Biochemist: What is the target, and where is the site?

Structural biologist: It is a heavy-metal-associated domain-containing protein from Flavobacterium. The site combines strands bearing hydrophobic and charged side chains with an acidic loop and the chain's end. All structures and outcomes here are computed, not measured.

Biochemist: The target sequence is: MIEIFRTNISKTTDARNMVLSLMSLYPTGKITFDLEDCDKVLRVETLRLKPDAIISLMQASGFACEILS

The starting 86-residue minibinder is: MSQLELAIRLANAKSDKEFKEAADMLMKIRGLGTFSEKDKEIGRAGVLIVVNEAKRKNLPPKELLYQILKFLTKFKKAVEARLAAQ

Predicted structure:
Amino acid sequence: MIEIFRTNISKTTDARNMVLSLMSLYPTGKITFDLEDCDKVLRVETLRLKPDAIISLMQASGFACEILS
Amino acid sequence: MSQLELAIRLANAKSDKEFKEAADMLMKIRGLGTFSEKDKEIGRAGVLIVVNEAKRKNLPPKELLYQILKFLTKFKKAVEARLAAQ
Repeated sequence: MIEIFRTNISKTTDARNMVLSLMSLYPTGKITFDLEDCDKVLRVETLRLKPDAIISLMQASGFACEILS
Repeated sequence: MSQLELAIRLANAKSDKEFKEAADMLMKIRGLGTFSEKDKEIGRAGVLIVVNEAKRKNLPPKELLYQILKFLTKFKKAVEARLAAQ
């Protein structure tokens, strides 16, 4: 499964820290931030993807996150 | 119309006109709307290459959208860099 999200992460260090946190949720997932994108896109590819869990984890860390459509 | 719906329309376009219209709408959403017609033509050609590759690989619609957005981000930055050097 793949989902993409609009975020407000702008710093490379914040993106790296969030990848580590998201990998605790999806240890075998592929997690990528495209910070050059105007929407600071987060791409998650994993089994049993739960968008609300990803959004909640991002928000708990202080970042905006919503499904990009 | 959502960006995902536009990506699906690009993959299913039945005419050059339909493809151009969907690509132009998506480029406008991504901030390329004010580019010259010559640069938009190059952008549309690049989008077509991405769409054809995605169809060949049978990529799901959300992955198709992601690949189009990646191309447009790279293309937008290339055009902006060229203009800044003038």

The first round changes binder glutamate 63 to valine, leucine 65 to methionine and tyrosine 66 to glutamate. Glu63 pairs with target Arg43, Leu65 touches target Ile4, and Tyr66 lies against target Ile4, Val41 and Arg43 while hydrogen-bonding to Asp34. Is predicted binding tighter, looser or the same?

Structural biologist: Far looser, with no reliable placement. Trading an aromatic ring for negative charge beside target Asp34 probably contributes.

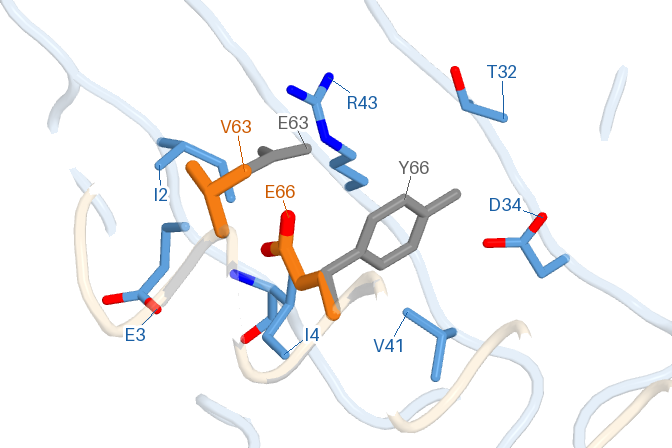
Tyrosine 66 to glutamate and glutamate 63 to valine, overlaid on the earlier pose near target Asp34 and Arg43, with old side chains gray, new ones orange and target residues blue. Each close-up shows one of several predicted models, with close polar atoms joined by dashes; the text counts only contacts that most of the models share.

Biochemist: Binder Arg30 forms salt bridges with target Asp37 and Asp39, and Lys77 touches target Glu36. Do arginine 30 to leucine and lysine 77 to serine tighten or loosen the modelled complex?

Structural biologist: They loosen it greatly, leaving its arrangement uncertain. The acidic loop likely needs positive partners.

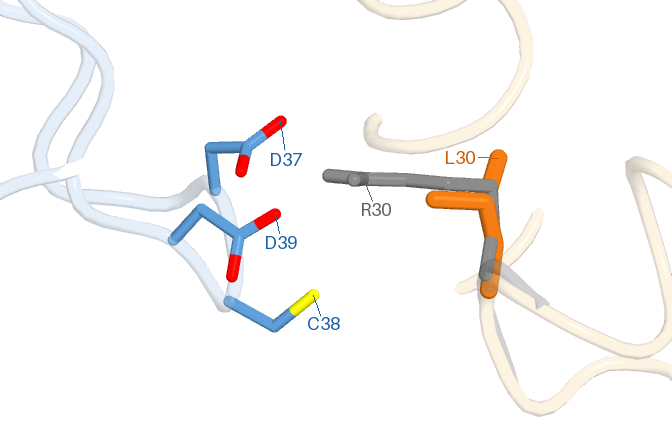
Arginine 30 to leucine, overlaid on the earlier pose near target Asp37 and Asp39.

Biochemist: Next come leucine 48 to lysine, off the interface, and threonine 73 to serine. Binder Thr73 touches target Glu36 and hydrogen-bonds to Asp37. Predicted gain, loss or neutral?

Structural biologist: Gain, and this becomes the working design. Ser73 bonds to target Asp37's backbone, while binder Gln3 loses a hydrogen bond to target Ser69. Neither mutation can be credited alone.

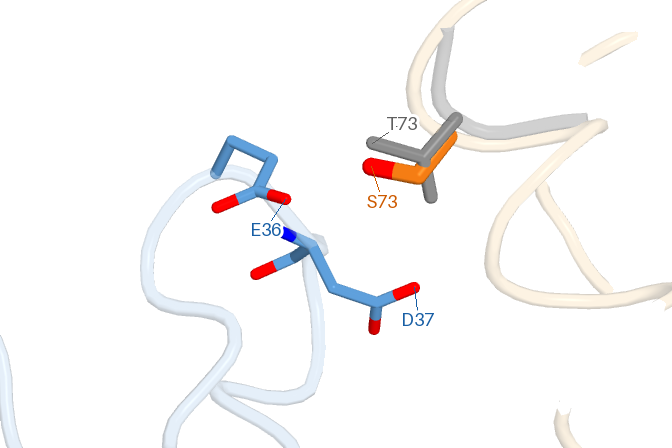
Threonine 73 to serine beside target Glu36 and Asp37.

Biochemist: Binder Asp16 has no steady target partner, and Pro60 grazes target Ile2. Do aspartate 16 to serine and proline 60 to serine improve predicted recognition?

Structural biologist: No, it worsens. Ser60 still grazes that isoleucine, but binder Lys62 loses its hydrogen bond to target Leu68's backbone. Proline may steady the loop preceding the binder's fourth helix.

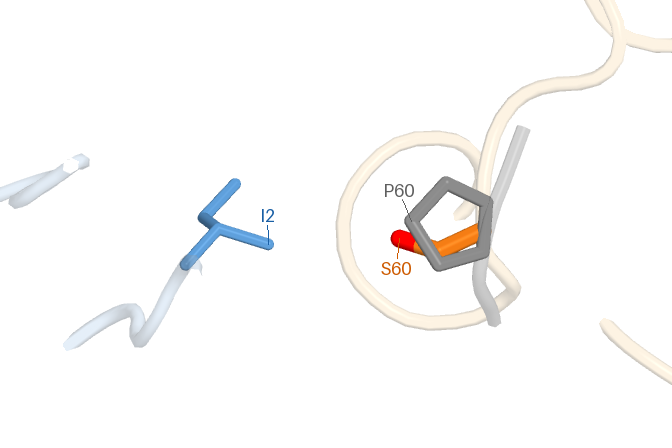
Proline 60 to serine near target Ile2.

Biochemist: Now glutamine 3 to arginine, arginine 30 to histidine and tyrosine 66 to lysine. The originals meet the target's Ser69, acidic loop and strands, respectively. How does predicted affinity change?

Structural biologist: It falls sharply, and no dependable pose emerges. Losing both arginine's salt bridges and the aromatic packing is a plausible cause.

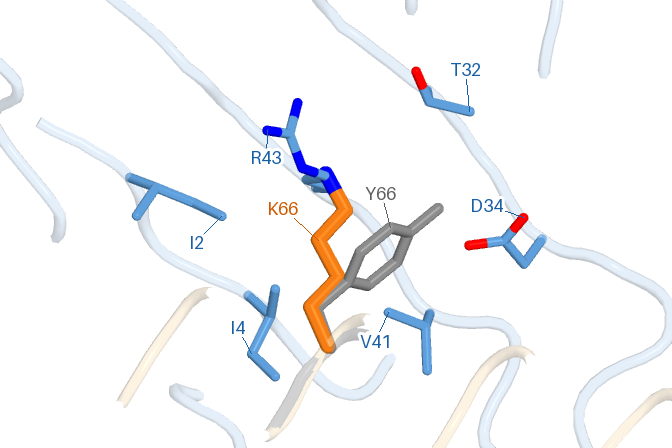
Tyrosine 66 to lysine, overlaid on the earlier pose near target Ile4, Asp34 and Arg43.

Biochemist: Take leucine 32 to alanine, glycine 33 to aspartate and serine 73 to threonine. Only the serine contacts the target, at Asp37. True or false: modelled binding strengthens.

Structural biologist: True, and all three are kept. Thr73 regains its earlier contacts, and binder Leu4 now touches target Ser69. Since swaps in both directions at 73 accompany improvements, the other mutations may matter more.

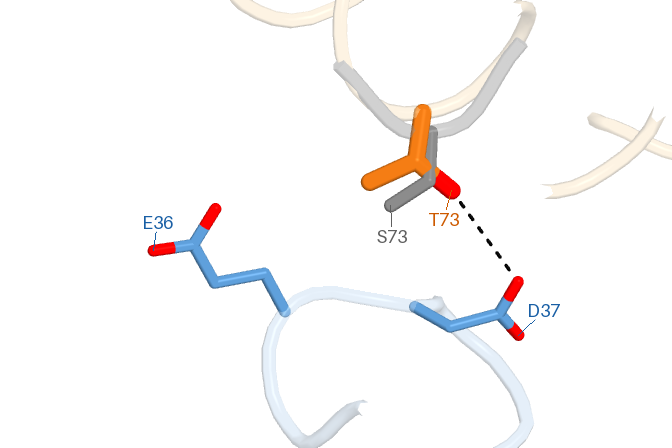
Serine 73 to threonine beside target Glu36 and Asp37.

Biochemist: What about threonine 34 to asparagine, glutamate 41 to lysine and arginine 56 to lysine, all binder positions without stable target contacts? Tighter, looser or the same in the prediction?

Structural biologist: Looser. The replacements find no partners either, and binder Leu4 leaves target Ser69, suggesting an indirect effect.

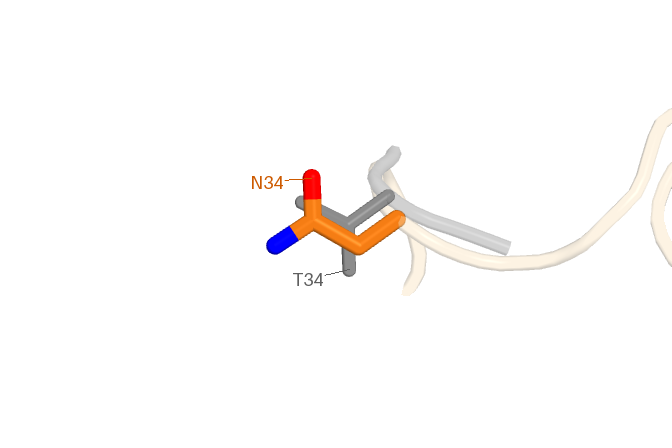
Threonine 34 to asparagine, with no target residue close enough to draw.

Biochemist: Binder Gln3 and Leu4 meet target Ser69, while Lys62 pairs with target Glu3 and bonds to Leu68's backbone. Do glutamine 3 to leucine, leucine 4 to glutamate and lysine 62 to arginine tighten or loosen the computed complex?

Structural biologist: They loosen it severely, with no trustworthy pose. Arginine keeps the charge but may fit poorly, and glutamate may be repelled by this acidic site.

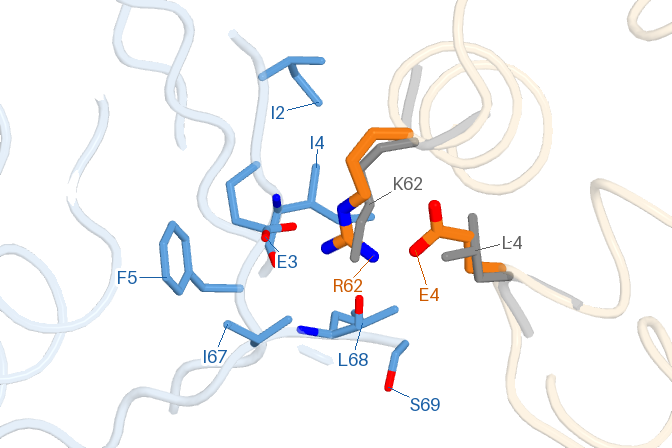
Lysine 62 to arginine and leucine 4 to glutamate, overlaid on the earlier pose near target Glu3, Leu68 and Ser69.

Biochemist: Next are glutamine 3 to glutamate, alanine 32 to leucine and lysine 57 to leucine. Only Gln3 has a partner, bonding backbone to backbone with target Ser69. Predicted gain, loss or neutral?

Structural biologist: A large loss. The new glutamate sits near target Asp39, and binder Arg30 near target Arg6, so like charges probably repel.

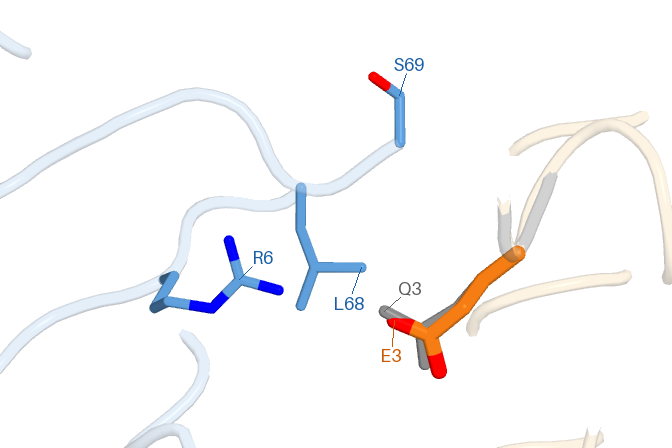
Glutamine 3 to glutamate near target Arg6, Leu68 and Ser69.

Biochemist: Binder Leu69 touches target Leu68, while Ile49 and Phe75 lack steady contacts. Do isoleucine 49 to lysine, leucine 69 to phenylalanine and phenylalanine 75 to tyrosine improve modelled recognition?

Structural biologist: Yes, and all three join the working design. Phe69 reaches target Ile4 and Val41 as well as Leu68, although Thr73 loses its bond to target Asp37. The larger ring plausibly covers this hydrophobic patch better.

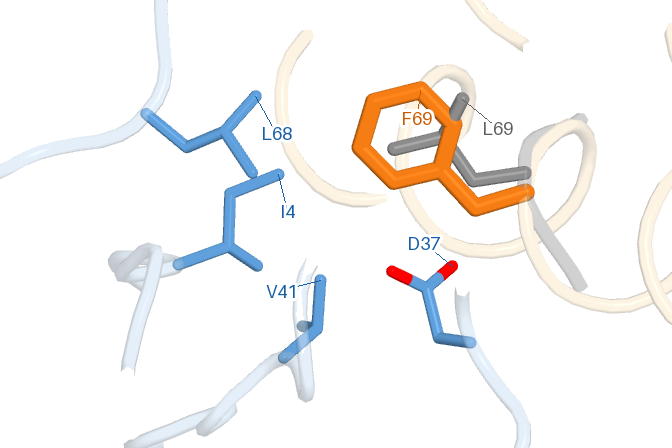
Leucine 69 to phenylalanine beside target Ile4, Val41 and Leu68.

Biochemist: Then lysine 17 to glutamate and methionine 27 to leucine, both off the interface, accompany phenylalanine 69 to leucine on that patch. What happens to predicted affinity?

Structural biologist: It falls. Leu69 reaches only target Leu68. Binder Thr73 recovers its hydrogen bond, apparently without making up the difference.

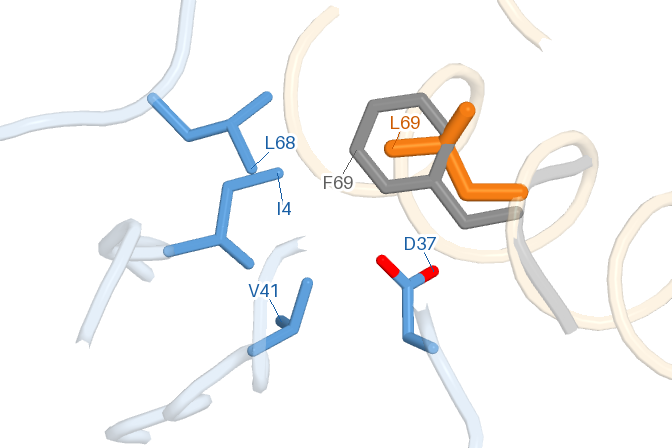
Phenylalanine 69 to leucine near target Ile4, Val41 and Leu68.

Biochemist: Binder Glu63 meets target Ile2 and Arg43, Leu65 meets target Ile4, and Thr73 meets target Glu36. True or false: glutamate 63 to aspartate, leucine 65 to phenylalanine and threonine 73 to histidine strengthen predicted binding.

Structural biologist: False; it is far weaker, with no settled placement. The shorter acid may miss its partner, and the bulkier rings may crowd the interface.

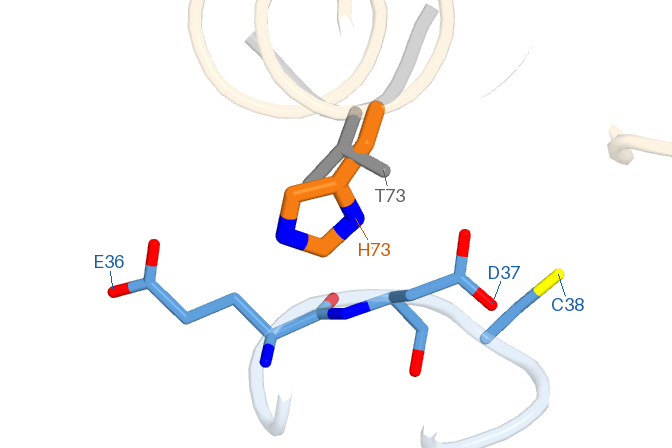
Threonine 73 to histidine, overlaid on the earlier pose near target Glu36 and Asp37.

Biochemist: Consider alanine 11 to tyrosine, threonine 34 to asparagine and phenylalanine 69 to leucine. Only Phe69 touches the target, on the hydrophobic patch. Is modelled binding tighter, looser or the same?

Structural biologist: About the same, so the working design stays. Leu69 again covers less and Thr73 regains its bond. Either the other mutations compensate or phenylalanine's advantage is modest.

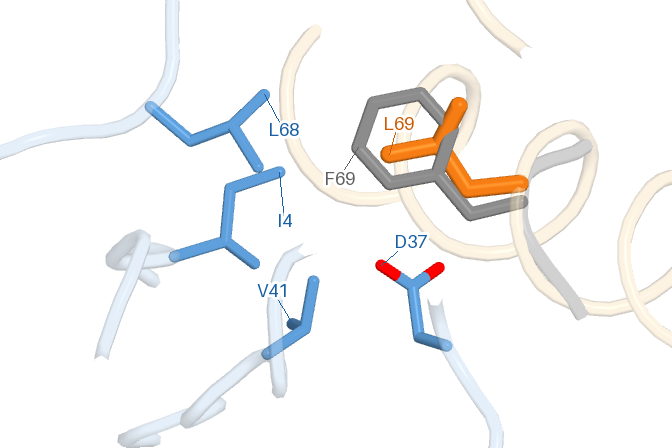
Phenylalanine 69 to leucine beside target Ile4, Asp37, Val41 and Leu68.

Biochemist: Now phenylalanine 69 to leucine, on the same patch, comes with alanine 32 to leucine and lysine 49 to isoleucine, both outside the interface. Does the modelled complex tighten or loosen?

Structural biologist: It loosens greatly. Packing shrinks and the Thr73 bond returns as before, but binder Lys77 also loses a salt bridge with target Glu36. Greasier residues at 32 and 49 may hurt indirectly.

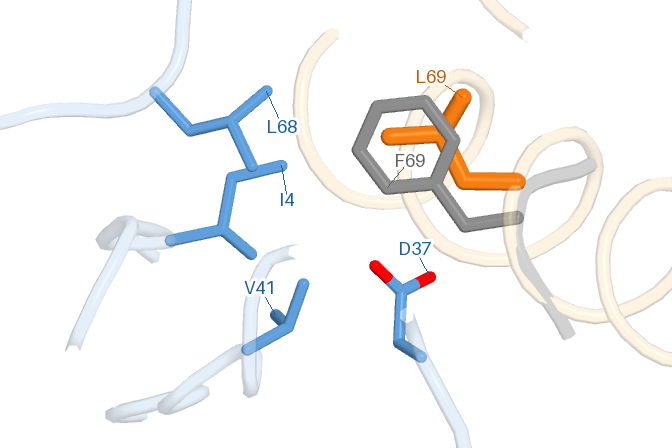
Phenylalanine 69 to leucine, with target Ile4, Val41 and Leu68.

Biochemist: Neither binder Asp16 nor Glu41 holds a target contact. Are aspartate 16 to serine and glutamate 41 to lysine a predicted gain, loss or neutral?

Structural biologist: Neutral, with no new contacts, and neither is kept. Their companion mutations, including proline 60 to serine, therefore more likely explain the earlier losses.

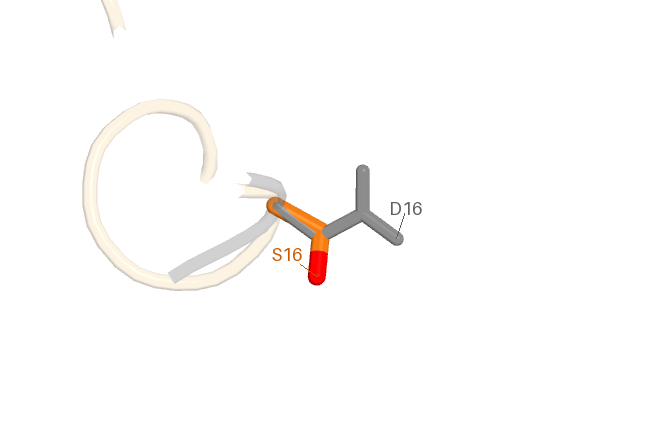
Aspartate 16 to serine, with no target residue close enough to draw.

Biochemist: Binder Lys62 engages target Glu3, Ile4 and Leu68, and Tyr66 spans target Ile4, Asp34, Val41 and Arg43. Do lysine 62 to methionine and tyrosine 66 to glutamate improve computed recognition?

Structural biologist: No, it worsens greatly. The binder sits differently, and neither replacement keeps a stable contact. One or both originals probably anchor the pose.

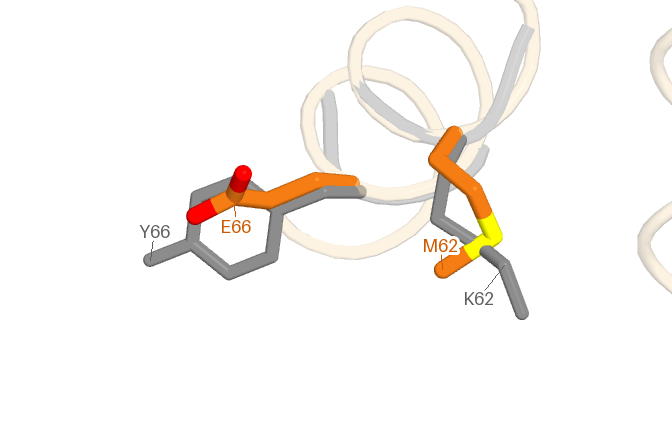
Lysine 62 to methionine and tyrosine 66 to glutamate, with the old binder overlaid on the new pose and no target residue close enough to draw.

Biochemist: Binder Gln3 bonds to target Ser69, and Ala45 has no steady partner. How do glutamine 3 to glutamate and alanine 45 to lysine change predicted affinity?

Structural biologist: It falls steeply. The glutamate again lies near target Asp39, and Phe69 loses contact with target Ile4. Repulsion fits both rounds containing this glutamate, though neither isolates it.

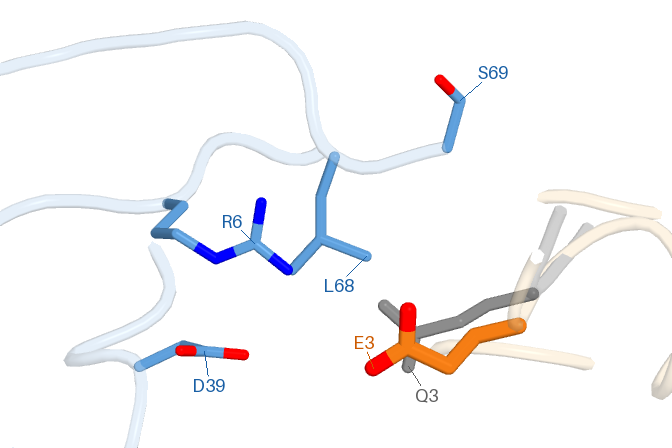
Glutamine 3 to glutamate near target Arg6, Asp39 and Ser69.

Biochemist: Which design is best overall?

Structural biologist: The working design from round ten, predicted to bind far better than the start, with a confidently modelled interface. It carries Ala32, Asp33, Lys48, Lys49, Phe69 and Tyr75, and reads: MSQLELAIRLANAKSDKEFKEAADMLMKIRGADTFSEKDKEIGRAGVKKVVNEAKRKNLPPKELLYQIFKFLTKYKKAVEARLAAQ

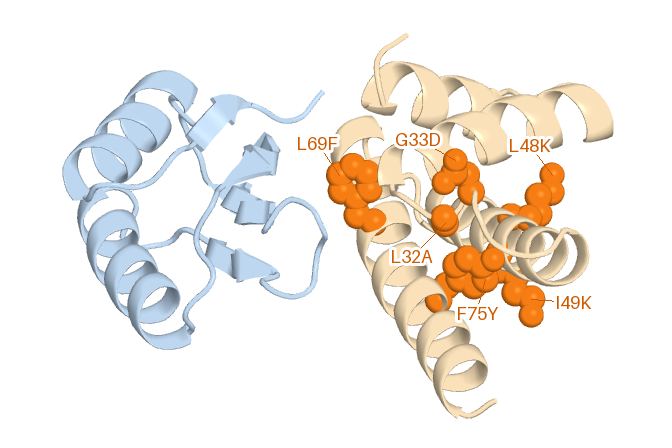
The final complex, with the target pale blue, the binder pale orange and side chains differing from the start as orange spheres.

Biochemist: What does this target want from a binder?

Structural biologist: The predictions favor a fourth helix with a hydrophobic centre and charged flanks. Binder Leu65, Tyr66 and Phe69 together cover target Ile4, Val41 and Leu68, with tyrosine also bonding to target Asp34. Leucine at 69 covers less, though one combination tolerates it.

Around that centre, they favor Lys62 against target Glu3, Glu63 against target Arg43, and Arg30 and Lys77 against the target's acidic loop. Binder position 73 suits a small hydroxyl side chain, and proline seems useful at 60. They disfavor acid at binder position 3, charge in place of Tyr66, and removal of the acidic loop's positive partners, though each lesson rests on mutations made in combination.